Engineer: The target is a bacterial biotin/lipoyl-binding carrier protein, or one domain of it: MPEEVKASITGVVFEVLAKPGDRVGAGDPILVLESMKMEIPVEAPRAGIVREVKAKEGETVQEGDTVALLE

The starting binder is an antibody Fv: VH: QVQLLQSGAELVRPGASVTLSCKASGYTFTDSSIHWVKQTPVRGLDWIGAFLPKIDLTASNQKVKGRAILTADKSSSTAYMELRSLTSEDSAVYYCTRLDDDGVMLVWGTGTTVTVSS VL: DVLMTQTPLSLPVSLGGQASISCRSSQSSQSKYGGNSLEWYLQKPGQSPKLLIYKISNRASGVPDRFSGSGSGTDFTLKISRVETEDLGVYYCFQIFHSVGTFGGGTKLEIK

Where does it sit?

Analyst: It covers the target's M36–K37 loop and the strand residues around it, including E34, M38, E39 and I40, and reaches toward I9, V12 and F14. All structures and binding effects here are computed, not measured. Binder residues carry HC for heavy chain or LC for light chain, and unprefixed residues are the target's. Numbering is sequential along each chain.

Engineer: Each mutant is compared with the template, the best design so far. Is it true that HC S33L, in CDR-H1, would leave binding unaffected?

Analyst: Yes, predicted binding is essentially unaffected. Serine only grazes M36 and M38, whereas leucine rests against both. However, HC K54 loses I9 and HC L57 loses M38, which may cancel the gain. The starting design remains the template.

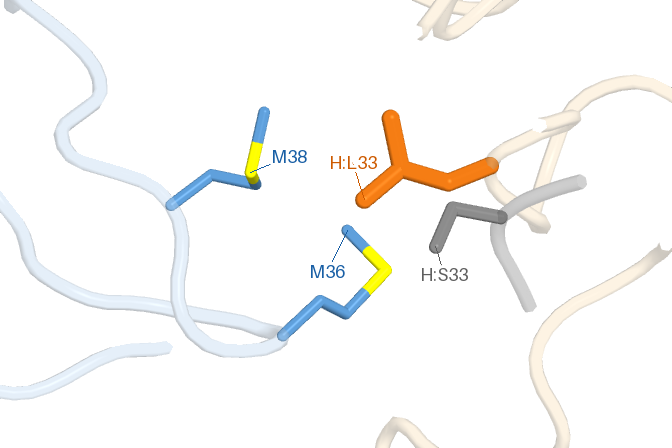
HC S33L beside target M36 and M38, with the old side chain gray, the new one orange and target residues blue. The close-ups each come from a single predicted structure, whose polar contacts are dashed; a bond that most other predictions lack is treated as absent in the text.

Engineer: Would HC G103L, in CDR-H3, be considered an affinity-maturing edit?

Analyst: Yes, it is predicted to mature affinity. Glycine offers only a backbone hydrogen bond to K37. Leucine keeps that and packs against M36 and K37, probably burying the methionine and the lysine's hydrocarbon stem. Although LC Y33 loses its hydrogen bond to E57, this mutant becomes the template.

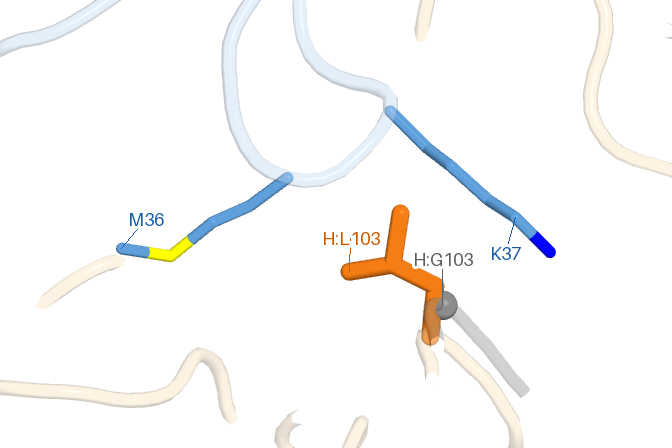
HC G103L beside target M36 and K37.

Engineer: Rate HC L99Y, also in CDR-H3, as positive, negative or null for affinity.

Analyst: Negative, by the prediction, so the leucine stays. Tyrosine adds K37 to the existing M36 contact, HC D101 engages M36, and HC L52 reaches I9. But HC L103 loses both its packing and its backbone bond with K37, suggesting that the ring crowds a more useful neighbor.

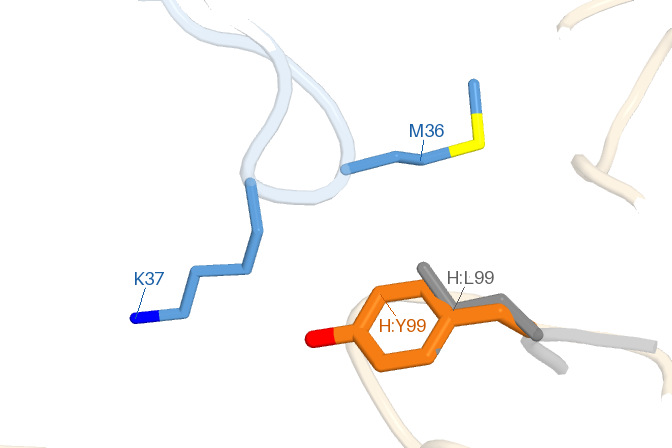
HC L99Y with target M36 and K37.

Engineer: Were the binder to carry LC Y33L, in CDR-L1, how would it fare?

Analyst: It is predicted to be on par with the template, which stands. Tyrosine lies against V12, F14 and G58, while leucine meets V12 and E34. LC K32 trades its hydrogen bond to the F14 backbone for one to E34, so the loop seems to find a comparable arrangement.

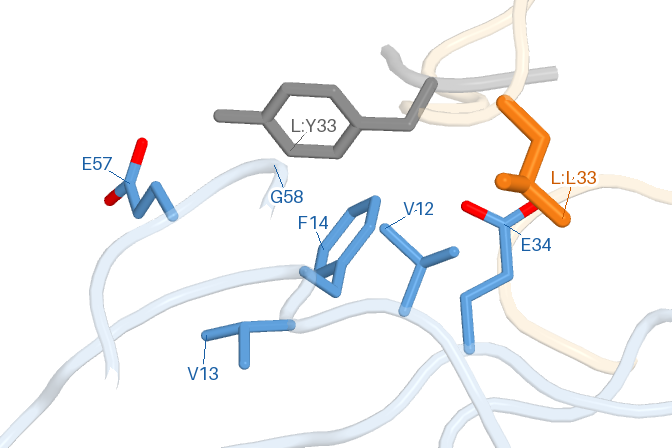
LC Y33L among target V12, F14, E34 and G58.

Engineer: With HC L103Y/LC E39D, in CDR-H3 and CDR-L1, is binding tightened or loosened?

Analyst: Loosened, as modelled, and neither edit is kept. HC Y103 still covers M36 and K37 but lacks the backbone bond. LC E39 forms a salt bridge with K37, whereas aspartate, a carbon shorter, makes no lasting contact. Both edits take something from K37, so either could be responsible.

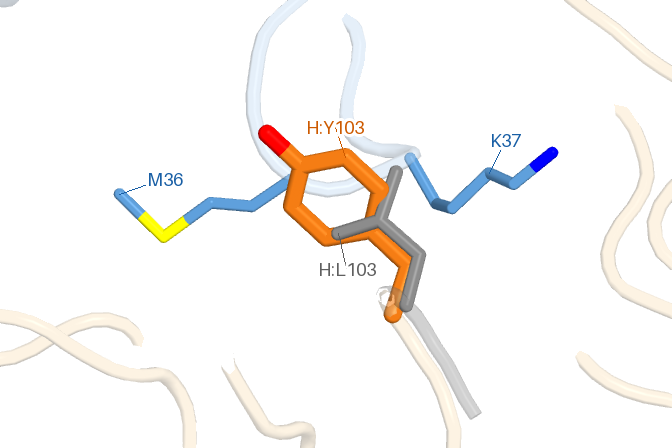
HC L103Y next to target M36 and K37.

Engineer: Does HC S33L/LC S99N, in CDR-H1 and CDR-L3, strengthen the binder's hold?

Analyst: Yes, it strengthens predicted binding, and both edits enter the template. HC L33 turns a glancing M36 contact into packing with M36 and M38, again costing HC K54 its I9 contact and HC L57 its M38 contact. LC N99 keeps serine's hydrogen bond to the target's E39 backbone and adds packing with M38 and E39. Since HC S33L alone is neutral in the starting design, the asparagine or the combination probably matters.

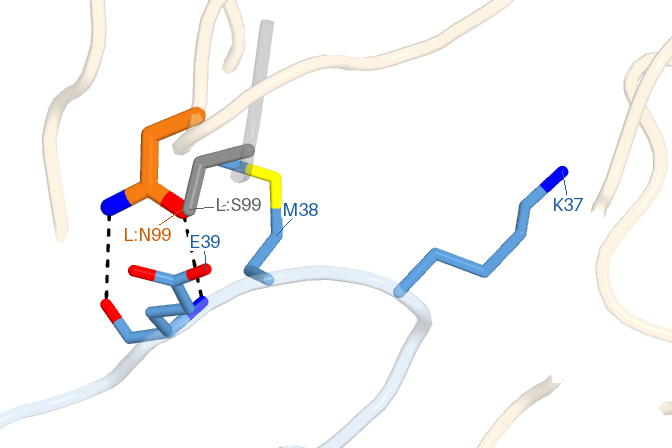
LC S99N alongside target K37, M38 and E39.

Engineer: Is it true that LC G34N/I96K, in CDR-L1 and CDR-L3, would leave binding unaffected?

Analyst: No, binding is expected to drop, so the template stands. LC N34 packs and hydrogen-bonds with E34, which glycine hardly reaches. But LC I96 rests against K37, and its replacement meets M38 instead. A positive charge near K37 may be unwelcome, though losing glycine's flexibility could also hurt.

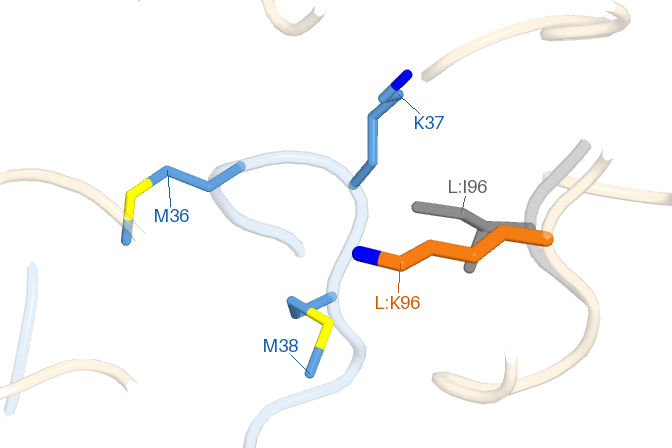
LC I96K near target M36, K37 and M38.

Engineer: Would HC L52E/LC S31T, in CDR-H2 and CDR-L1, count as affinity-maturing?

Analyst: No, it erodes predicted affinity severely and is set aside. In the template, HC L52 touches M36 and LC S31 hydrogen-bonds to E34. The mutant cannot be placed reliably on the target, so its contacts offer no explanation. A carboxylate beside methionine could be costly, but that is conjecture.

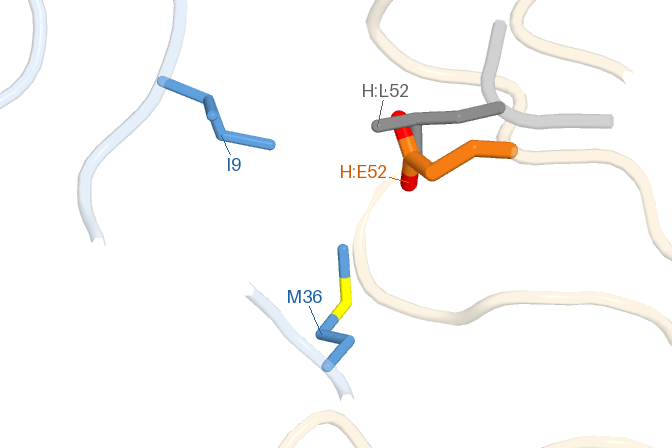
HC L52E with target I9 and M36.

Engineer: How would you rate HC L33E/LC N99S for affinity: positive, negative or null?

Analyst: Strongly negative in the prediction, and neither edit is kept. Glutamate retains leucine's methionine contacts, adds K37, and hydrogen-bonds to the K37 and M38 backbone. Yet HC L99 loses M36, HC L103 stops packing against K37, and LC S99 keeps only its hydrogen bond. Burying a charge and giving up packing plausibly outweigh the new bonds.

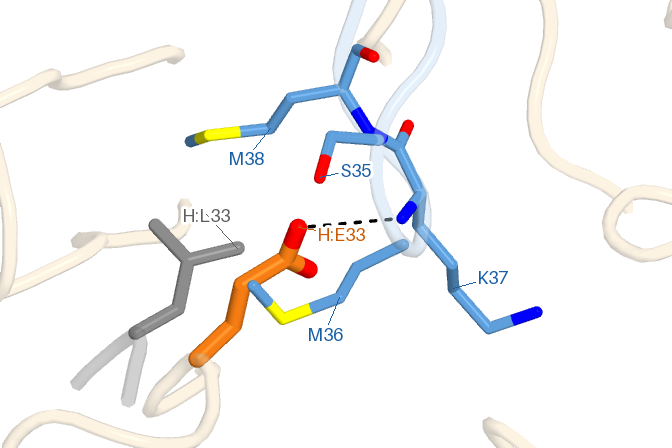
HC L33E beside target S35, M36, K37 and M38.

Engineer: Were the binder to carry HC D31S, in CDR-H1, how would it compare with the template?

Analyst: Likely on par, the prediction says, so nothing changes. Aspartate and serine both merely brush M36, and this position seems too peripheral for the charge to matter.

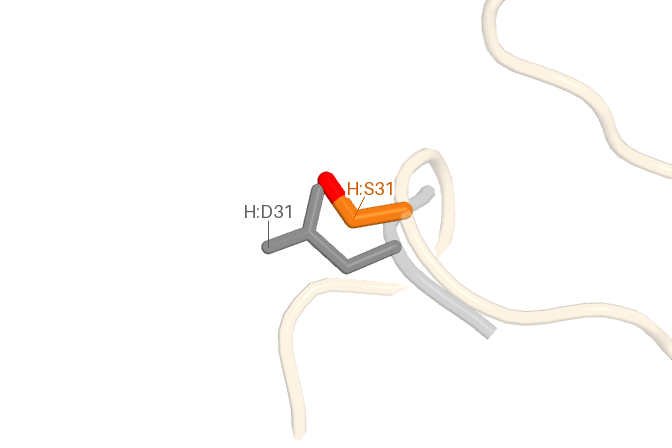
HC D31S, with no target residue close enough to be drawn.

Engineer: With LC S31Y, is binding tightened or loosened?

Analyst: Seemingly neither, as computed, and the serine stays. Its hydrogen bond to E34 gives way to tyrosine packing against E34 and K37 and bonding to the K37 backbone. The LC G34 backbone also picks up E34. These additions may only repay the cost of fitting a large ring among charged residues.

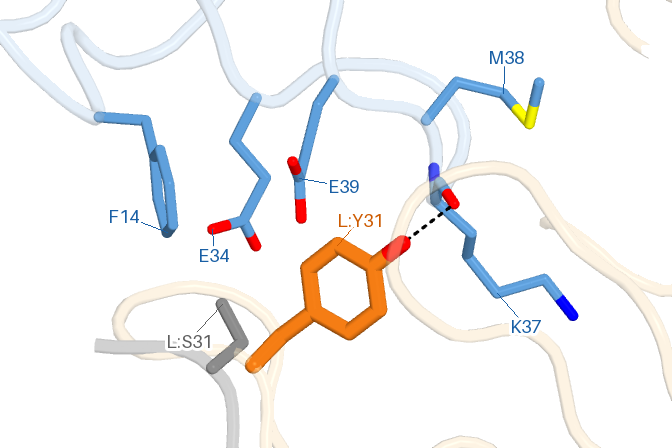
LC S31Y among target F14, E34, K37, M38 and E39.

Engineer: Does LC Y33H strengthen the hold on the target?

Analyst: No, predicted binding stays roughly where it is, as does the template. Histidine preserves tyrosine's contacts with V12, F14 and G58, adds E57, and hydrogen-bonds to the V13 and F14 backbone. Such bonds replace ones to water, which may explain the lack of gain.

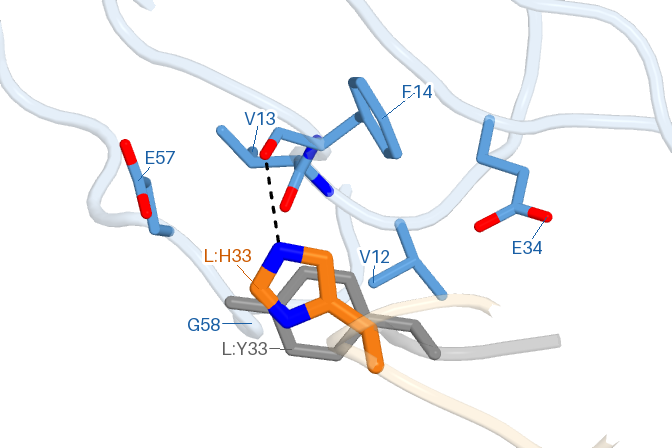
LC Y33H with target V12, V13, F14, E57 and G58.

Engineer: Is it true that LC Y33L would leave binding unaffected on the current template?

Analyst: Yes, it is again essentially unaffected in the prediction, and tyrosine stays. Leucine keeps V12 and exchanges F14 and G58 for E34, while LC K32 moves its hydrogen bond from F14 to E34. The ring appears dispensable in this background too.

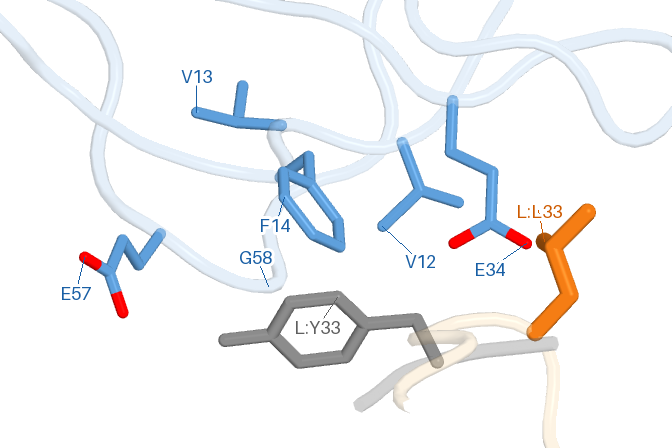
LC Y33L near target V12, F14, E34 and G58.

Engineer: Would HC L103G/LC H98Y, in CDR-H3 and CDR-L3, be considered affinity-maturing?

Analyst: No, it erodes computed affinity and is dropped. Glycine keeps the backbone bond to K37 but surrenders the packing with M36 and K37, and HC L99 loses M36 too. LC H98 packs and hydrogen-bonds with target E39, while tyrosine finds no stable partner. Undoing an earlier gain probably hurts, leaving the histidine's share uncertain.

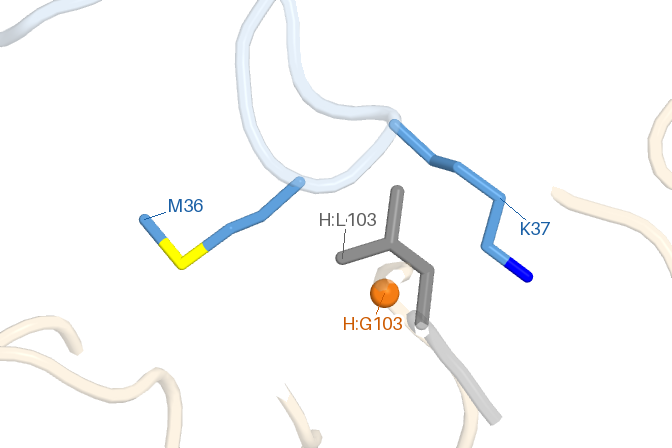
HC L103G beside target M36 and K37.

Engineer: Rate HC L57F, in CDR-H2, as positive, negative or null for affinity.

Analyst: Positive, by the prediction, and it joins the template. Leucine reaches only I40, whereas phenylalanine spans M38, I40 and P41. A broad ring seems well suited to this nonpolar stretch of strand. Elsewhere, HC K54 gains packing with E63, HC I55 with I9, and LC I96 with M38.

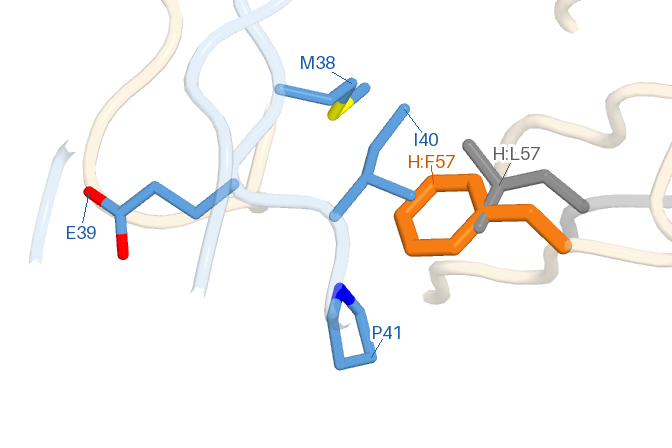
HC L57F alongside target M38, E39, I40 and P41.

Engineer: Were the binder to carry HC L52K/LC Y33N, how would it fare?

Analyst: It is predicted to fare worse than the template, which stands. Lysine keeps leucine's M36 contact and adds I9, while HC I55 shifts from I9 to I40. LC N33 meets V12 and E34 but gives up F14 and G58. Leucine at LC 33 makes a similar trade harmlessly, so I suspect the charge among nonpolar residues, though neither edit is isolated.

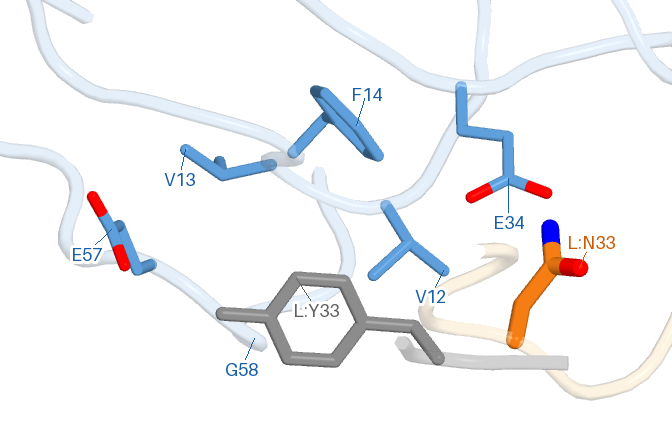
LC Y33N among target V12, F14, E34 and G58.

Engineer: With HC L52V/LC Y33D, is binding tightened or loosened?

Analyst: Neither, as far as the prediction shows, so the template holds. Valine preserves the nonpolar contact with M36. Aspartate loses tyrosine's contacts and sits near the like-charged E34, while the LC K32 backbone bonds to E34. The contacts do not readily explain why this is tolerated.

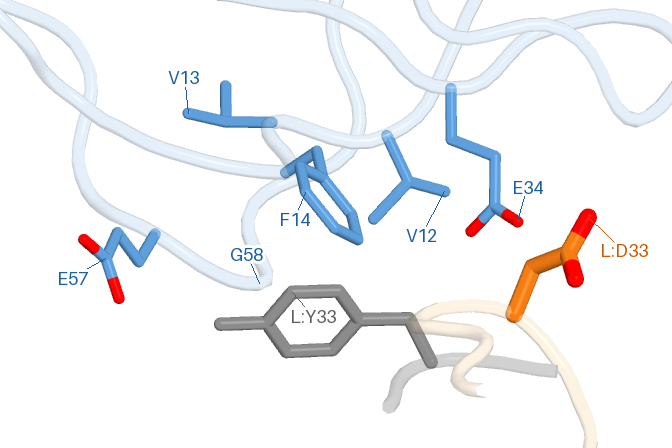
LC Y33D with target V12, F14, E34 and G58.

Engineer: Does HC L52Y/LC N99R strengthen the binder's hold?

Analyst: No, predicted binding gets much weaker, and neither edit is kept. Tyrosine retains M36 and adds I9, while HC I55 loses I9 and HC K54 stops packing against E63. Arginine still touches target E39 but loses asparagine's backbone hydrogen bond and M38 contact. Either larger side chain may fit poorly.

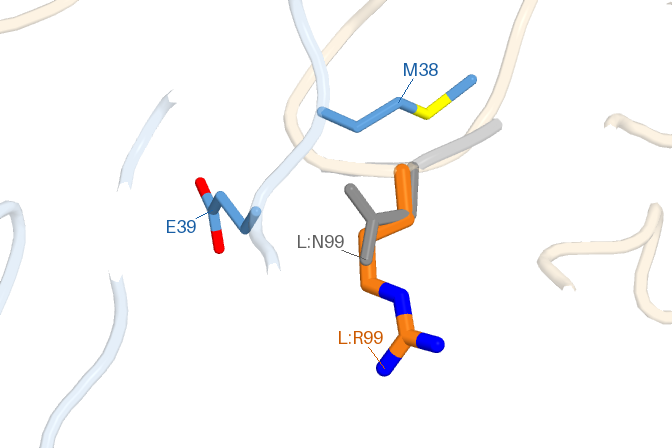
LC N99R next to target M38 and E39.

Engineer: Which design is best overall?

Analyst: The one carrying HC S33L/L57F/G103L and LC S99N. It is predicted to bind far better than the start, with a confidently modelled interface. Its sequence is: VH: QVQLLQSGAELVRPGASVTLSCKASGYTFTDSLIHWVKQTPVRGLDWIGAFLPKIDFTASNQKVKGRAILTADKSSSTAYMELRSLTSEDSAVYYCTRLDDDLVMLVWGTGTTVTVSS VL: DVLMTQTPLSLPVSLGGQASISCRSSQSSQSKYGGNSLEWYLQKPGQSPKLLIYKISNRASGVPDRFSGSGSGTDFTLKISRVETEDLGVYYCFQIFHNVGTFGGGTKLEIK

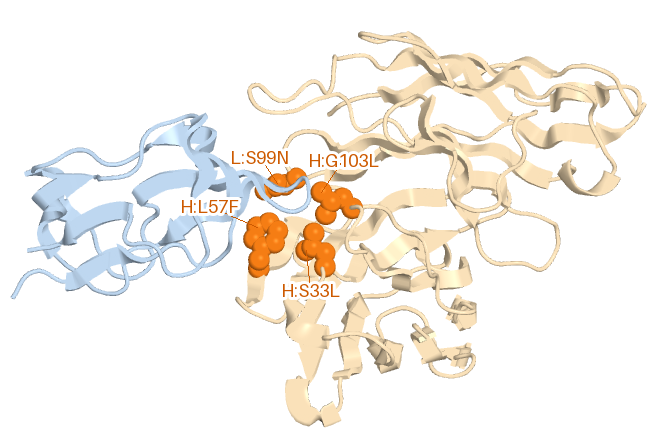
The final complex, with the target pale blue, the binder pale orange and the side chains that differ from the start as orange spheres.

Engineer: What does this target want from a binder?

Analyst: The predictions favor nonpolar cover over M36, M38, I40 and P41, supplied by leucines at HC 33, 99 and 103, phenylalanine at HC 57, and a modest aliphatic residue at HC 52. They also favor satisfying K37 with a salt bridge from LC E39, a backbone bond from HC 103 and packing from LC I96. Target E39 is paired with LC H98 and LC N99, polar side chains that both pack and hydrogen-bond.

HC 31, LC 31 and LC 33 look tolerant, and extra contacts there bring no predicted gain. The predictions disfavor tyrosine at HC 99. With less certainty, because the edits come in pairs, they also disfavor charge at HC 33, HC 52 or LC 96, extra bulk at HC 52, HC 103 or LC 99, and a shorter acid at LC 39.